How does a small protein hold on to a surface where positive charges surround exposed hydrophobic side chains? Lysine and arginine are costly to pull out of water, while leucine and isoleucine gain from being covered. That was the problem posed by this site, built largely of strands, on the large ribosomal subunit protein eL33 from Vulcanisaeta.

The target had this sequence: MSTQIRTIKARIYSIRRGSIGYSRDAIIIVPGIETAIDAAKFINAKVIWRSKTGAEIIGSVLKVWGKHGQLLVRFRRGLPGQALGDTVDLIL

The starting binder, a nanobody numbered sequentially along its chain, was: QLQLVESGGGLVQAGGSMRLSCAASRNIDDYVMGWHRQAPGKQRELVAKIFDDSAYYADSVKGRFTISRDNTKNTVYLQMNSLKVEDTAVYYCAAYDIDRDATYWGQGTQVTVSS

Here is the predicted structure of the unmutated complex.
Amino acid sequence: MSTQIRTIKARIYSIRRGSIGYSRDAIIIVPGIETAIDAAKFINAKVIWRSKTGAEIIGSVLKVWGKHGQLLVRFRRGLPGQALGDTVDLIL
Amino acid sequence: QLQLVESGGGLVQAGGSMRLSCAASRNIDDYVMGWHRQAPGKQRELVAKIFDDSAYYADSVKGRFTISRDNTKNTVYLQMNSLKVEDTAVYYCAAYDIDRDATYWGQGTQVTVSS
Repeated sequence: MSTQIRTIKARIYSIRRGSIGYSRDAIIIVPGIETAIDAAKFINAKVIWRSKTGAEIIGSVLKVWGKHGQLLVRFRRGLPGQALGDTVDLIL
Repeated sequence: QLQLVESGGGLVQAGGSMRLSCAASRNIDDYVMGWHRQAPGKQRELVAKIFDDSAYYADSVKGRFTISRDNTKNTVYLQMNSLKVEDTAVYYCAAYDIDRDATYWGQGTQVTVSS
């Protein structure tokens, strides 16, 4: 009948930099997710960053990052540096 | 554009093992790859997904199924052990392309587990 959509708030913990200084990749932290096993369910989940003016950049969780449940996200476009520390929507 | 072809399905007795393969028409390094299944009269459900060395499994298959990939062959595998009648379904390979916001599906391969 219907698909339940869960939106979870997460935070951008770091924005990865390449040799050129720009990257579509960021590390996010989901509150309450502390292990790689618990984080794995978020692989392929959609992530939305919204600027103060309402612009959206969409990405997807690629993989679990490290042992403590952090997630590697690839965005469709590079994030501005000011996105660091911002809350993002994580949609299952 | 990206084409996925599953193989390896068939008939197997409960408790048995089977390995499914999914051949991709081109490089899969940057795709999240997955296996889904659809039993008669039920919705298609996720079985497993993988990117790089990170994998996730549905609770119903944890400890019995293993997803893996060989990017040099553009191929994804699903090793299914300790098969149950409840695992009977058409199994579909999937690839998610974030840049195009698209999921590519294979045609499916039937797995039938007899008691």

Nothing here was measured: the structures were computed, and every binding outcome was inferred from them. Each mutant was made from, and compared with, the best design so far, which we will call the template.

We began in the binder's CDR3 loop with D99Y, which replaced an aspartate salt-bridged to target R24. It yielded a binder predicted to grip far less firmly than the template. No reliable binding pose emerged, but the charge pair probably mattered in this setting.

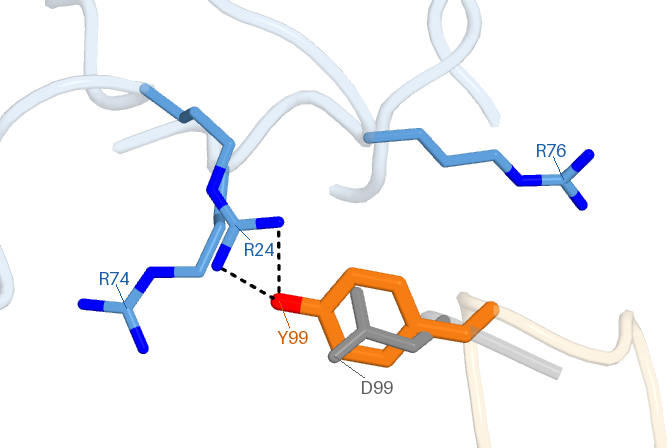
Binder replacement D99Y is shown with the old side chain gray, the new one orange, and target R24, R74 and R76 blue. Dashes in these pictures mark polar contacts in a single prediction; the discussion ignores those that don't recur across predictions.

In CDR2, F51L shrank a ring resting on target L62 and K63, while S54D replaced a serine that touched K63 and hydrogen-bonded to the target's V64 backbone. The prediction was strongly unfavorable. The binder could not be placed with confidence; leucine may have covered too little, or a carboxylate may have sat poorly beside backbone.

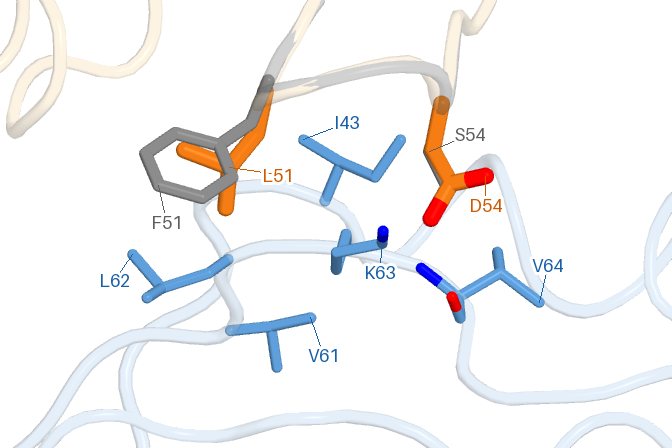
F51L and S54D are overlaid on the template's pose near target L62, K63 and V64.

D30N in CDR1 and D101M in CDR3 removed acids paired with target R74 and with K46 and R76, respectively, while A55V enlarged a CDR2 residue grazing target A40 and I43. The computed effect on binding was very unfavorable. The complex was uncertain, though losing negative charge against a basic surface was a plausible cause.

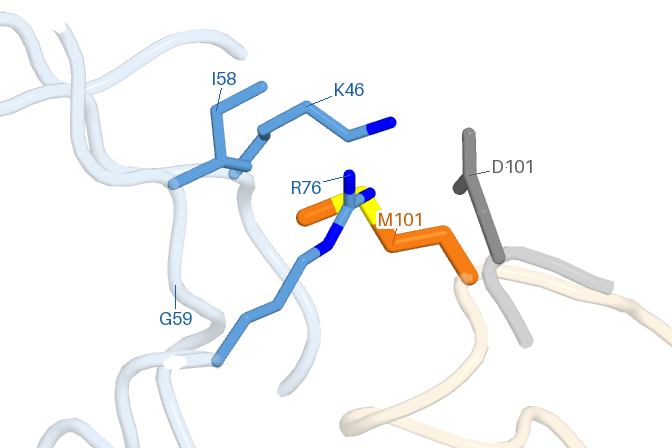
D101M is overlaid on the template's pose beside target K46 and R76.

The next mutant combined D30W and D99E, at the partners of target R74 and R24, with Y56F, at a CDR2 ring lying on the target's helical A40 and K41. On this prediction, binding would be much weaker. With no trustworthy pose, even the mild changes, a longer acid and a missing hydroxyl, could not be cleared of blame.

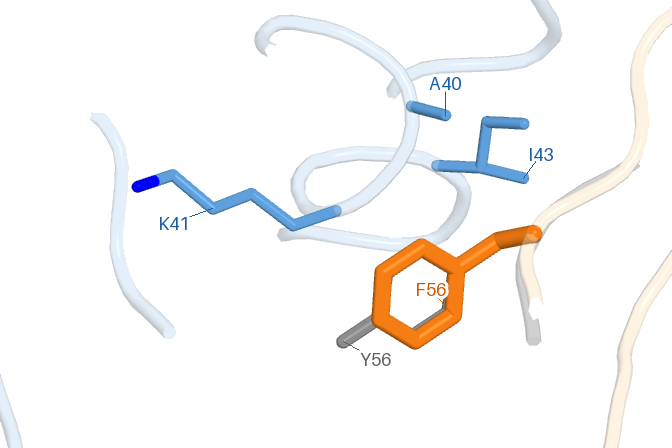
Y56F appears with target A40, K41 and I43.

S54Y replaced the serine at the target's V64 backbone, and Y96H replaced a CDR3 tyrosine that lay on target N44 and hydrogen-bonded to S60. Here the pair lowered predicted binding sharply. The geometry was unresolved, but a bulky ring may not have fitted where serine did.

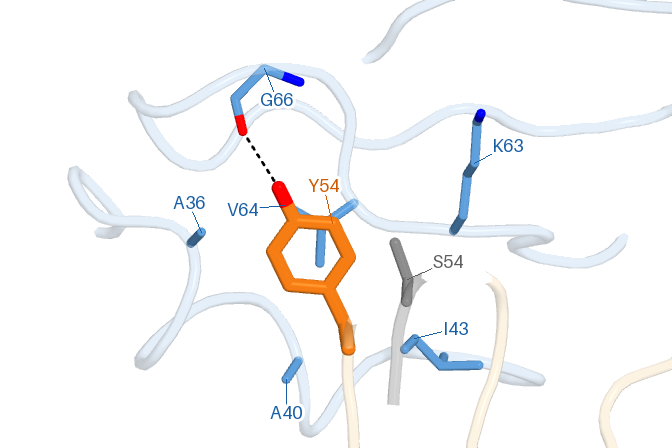
S54Y is shown among target A40, I43, K63 and V64.

V32A in CDR1 and Y96F in CDR3 trimmed side chains that both rested on target N44. The resulting binder was expected to grip far less firmly, and had no convincing placement. Reduced packing or the missing hydroxyl could have contributed, but the effects were not separated.

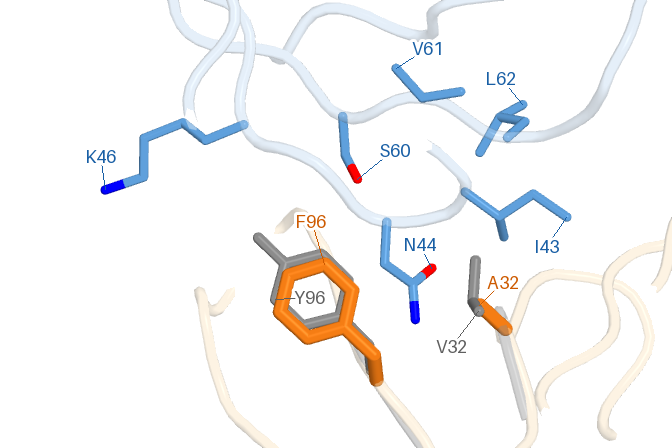
V32A and Y96F appear with target N44, S60 and L62.

V32K put a charge on the valine beside target N44, and K49M removed a CDR2 amine that hydrogen-bonded to the backbone of target K41 and I43. The modelled verdict was strongly unfavorable. No dependable pose was found, though methionine cannot donate those bonds, and the new lysine may have been repelled by the basic surface.

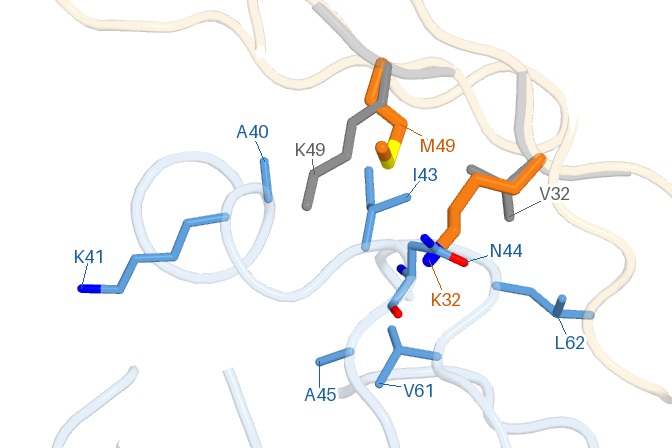
V32K and K49M are overlaid on the template's pose near target K41, I43 and N44.

Then came F51Y, at the ring on target L62 and K63; Y96N, at the tyrosine on N44 and S60; and I98V, at a CDR3 residue touching target G59, S60 and F75, its backbone bonded to R76. The predicted effect on binding was highly favorable, and this mutant became the template. Binder Y51 kept the ring's contacts, N96 stayed on target N44 without the S60 bond, and V98 moved onto target L62. Smaller side chains may have let CDR3 settle differently, but no single replacement could be credited.

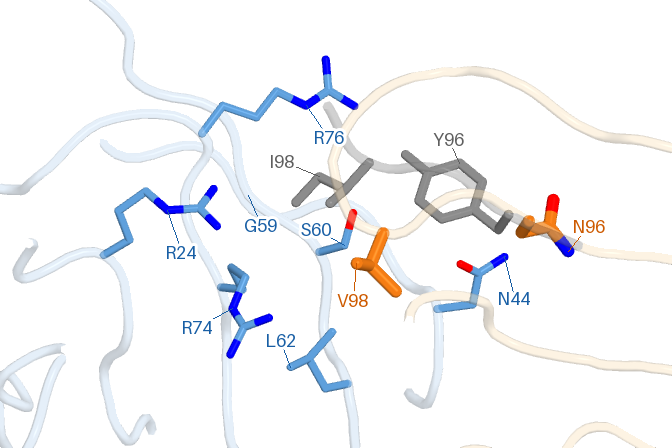
I98V and Y96N are shown with target N44, S60, L62 and R76.

V32H changed a valine now touching target I43 and N44, and D52W removed a CDR2 acid salt-bridged to target K63. By this calculation, binding would be weaker. The histidine added hydrogen bonds to target N44 and the V61 and L62 backbone, but the tryptophan found no stable contact. Losing the salt bridge perhaps outweighed those gains.

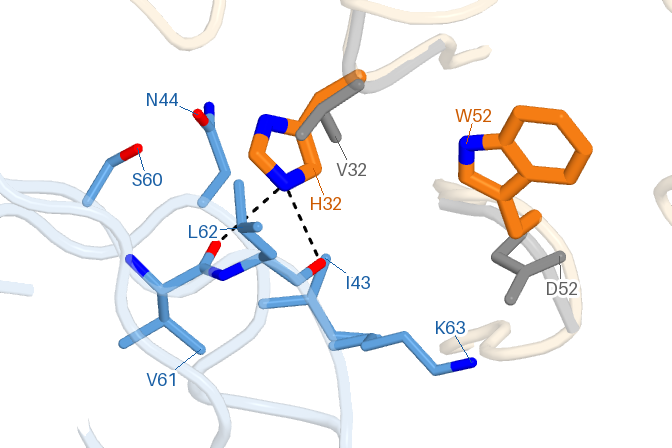
V32H and D52W appear with target N44, V61, L62 and K63.

V32L altered that same valine, alongside S54Y at the target's V64 backbone and Y56D at the ring covering target A40 and K41. Here predicted binding fell steeply. The pose was in doubt, leaving crowding at binder position 54 and lost helix packing as possible reasons.

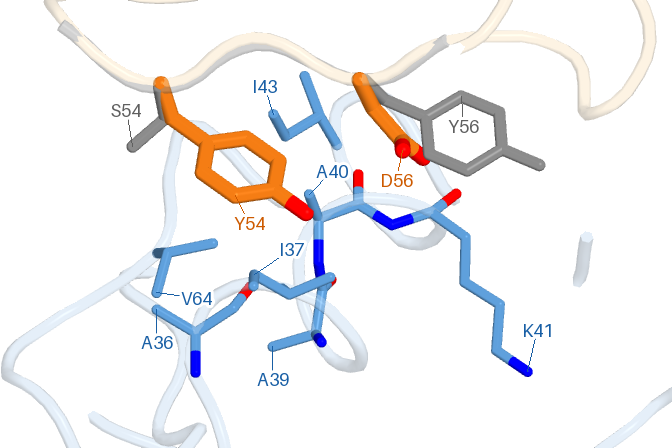
S54Y and Y56D are overlaid on the template's pose near target A40, K41 and V64.

Y51M removed the ring on target L62 and K63, and S54V removed the hydroxyl by target V64. They yielded a binder modelled to grip far less firmly. Methionine lay on target I43 and K63, and valine touched A40, I43 and V64 without the hydrogen bond. Binder D53 lost its salt bridge to target K63, while D99 gained one to target R74. Greasy contacts apparently could not stand in for CDR2's original arrangement.

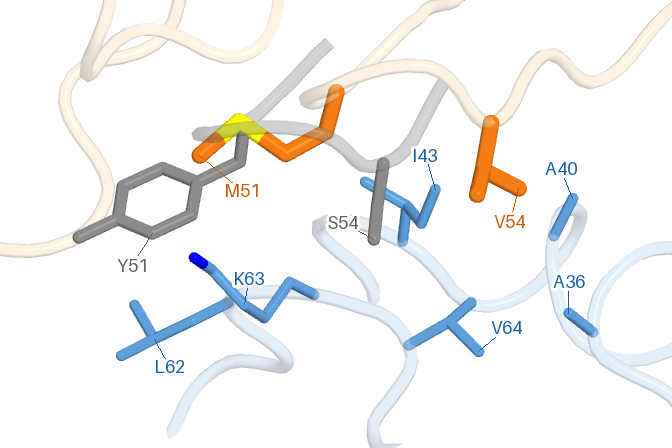
S54V and Y51M are shown with target I43, L62, K63 and V64.

D99W and D101W exchanged the acids paired with target R24 and R76 for large rings. The computed result was strongly unfavorable. No clear complex formed in the model, and both lost charge and added bulk were suspects.

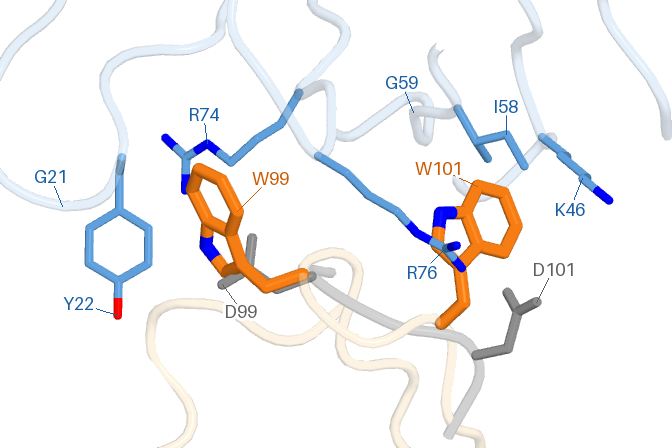
D101W and D99W appear with target K46, R74 and R76.

A55W enlarged the alanine that only brushed target A40 and I43. Its expected effect on binding was unfavorable. Tryptophan made hardly more contact, and binder D101 lost its salt bridge to target R76, a change the local contacts did not explain.

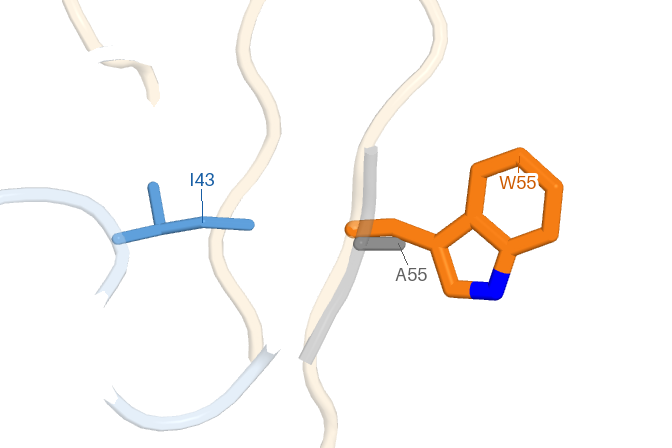
A55W is shown beside target I43.

S54I changed only the serine that sat against target I43 and K63 and bonded to the V64 backbone. On this prediction, it would make binding much weaker. Although the pose was unreliable, the result suggested a need for a small hydrogen-bonding side chain, consistent with every other replacement there.

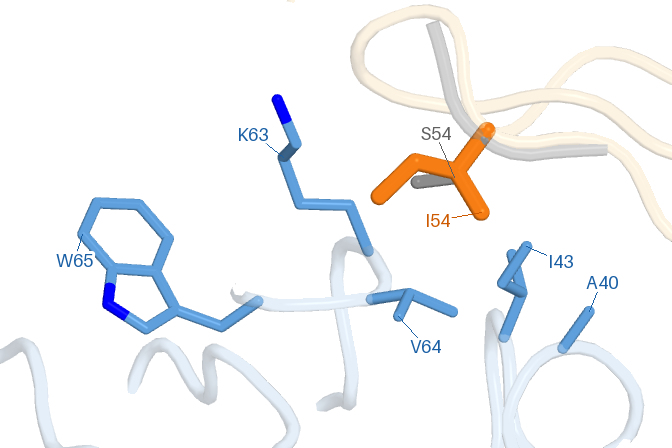
S54I is overlaid on the template's pose near target I43, K63 and V64.

Within CDR3, V98I extended the valine on target L62, R100E reversed a charge skimming target R76, and A102Y enlarged a residue with no lasting contact. Here predicted binding held about steady, and the template stayed. Isoleucine touched target L62 and R74, and its backbone bonded to S60, while the other replacements remained peripheral. The added contacts brought no evident net gain.

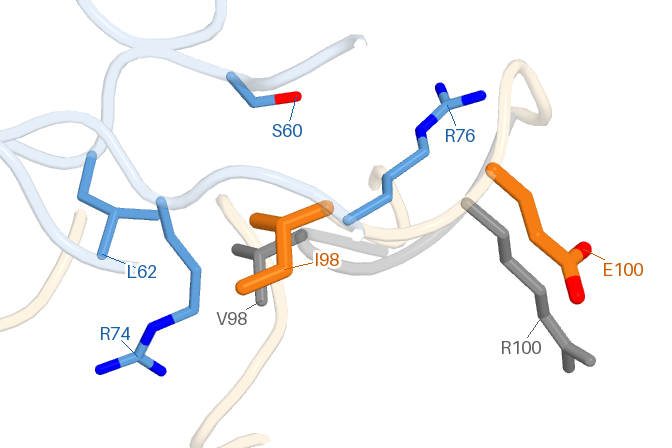
V98I and R100E appear with target S60, L62, R74 and R76.

V32I added a carbon to the valine on target I43 and N44. It yielded a binder predicted to grip more firmly, which became the template. Isoleucine touched target N44 and L62, so a slightly longer branched side chain probably filled the space better.

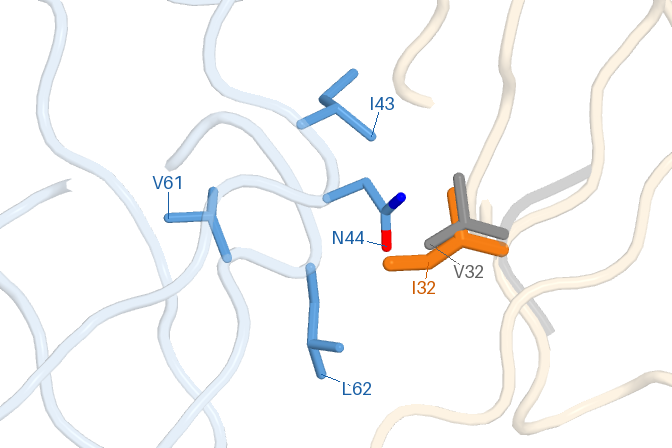
V32I is shown with target I43, N44 and L62.

V98I, at the valine on target L62, was then paired with D99Y, at the acid bridging to target R24. The prediction was favorable, and both were kept. Binder I98 held target L62 and bonded through its backbone to S60. Binder Y99 lay against target R24 and R74, hydrogen-bonded to R74, and reached R76 through its own backbone, although binder D30 lost its bridge to R74. Aromatic rings can pack well on arginine, yet D99Y alone had fared badly in the starting design, which also had I98. Its value therefore seemed to depend on the intervening replacements.

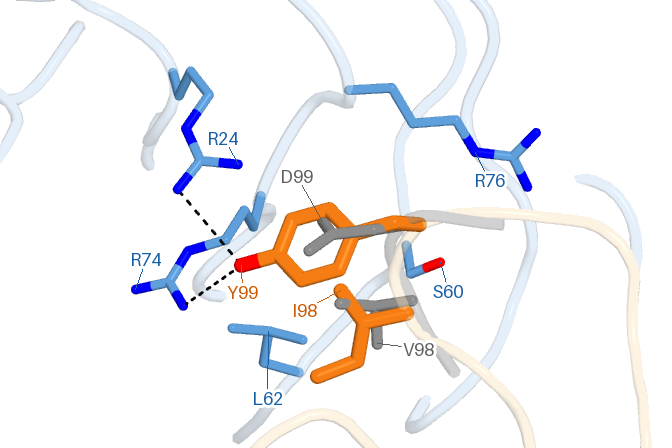
V98I and D99Y appear with target R24, S60, L62, R74 and R76.

That mutant was the best overall, carrying V32I, F51Y, Y96N and D99Y, with position 98 back at isoleucine. It had a confidently modelled interface and was predicted to bind far better than the start.

Its sequence was: QLQLVESGGGLVQAGGSMRLSCAASRNIDDYIMGWHRQAPGKQRELVAKIYDDSAYYADSVKGRFTISRDNTKNTVYLQMNSLKVEDTAVYYCAANDIYRDATYWGQGTQVTVSS

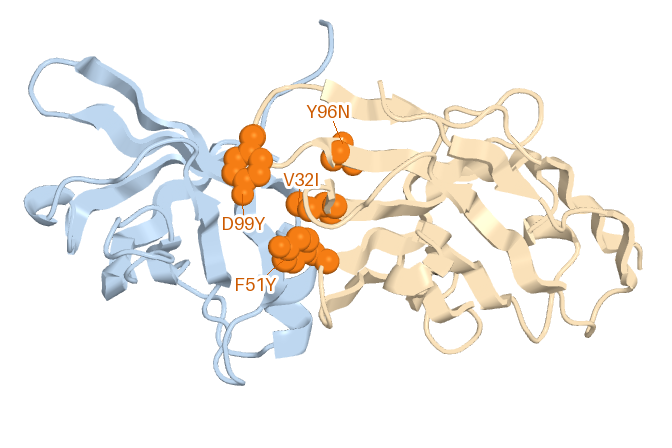
The whole complex shows the target in pale blue and the binder in pale orange, with side chains changed from the start as orange spheres.

So what did this target want? In the binder's CDR2, the predictions favored K49 and a small S54 hydrogen-bonding to target backbone, an aromatic ring at 51 over target L62 and K63, Y56 against the helix, and acidic D52 and D53 beside target K63. Nearby, they favored binder I32 and a compact N96 on target N44, with a branched hydrophobic residue at 98 on target L62. Among the remaining charges, they favored binder D101 paired with target K46 and R76, and tyrosine at 99 against target R24 and R74, though only alongside the other retained replacements. They argued against enlarging binder positions 54 and 55, giving up the ring at 51, and removing acids without supplying a new contact in return.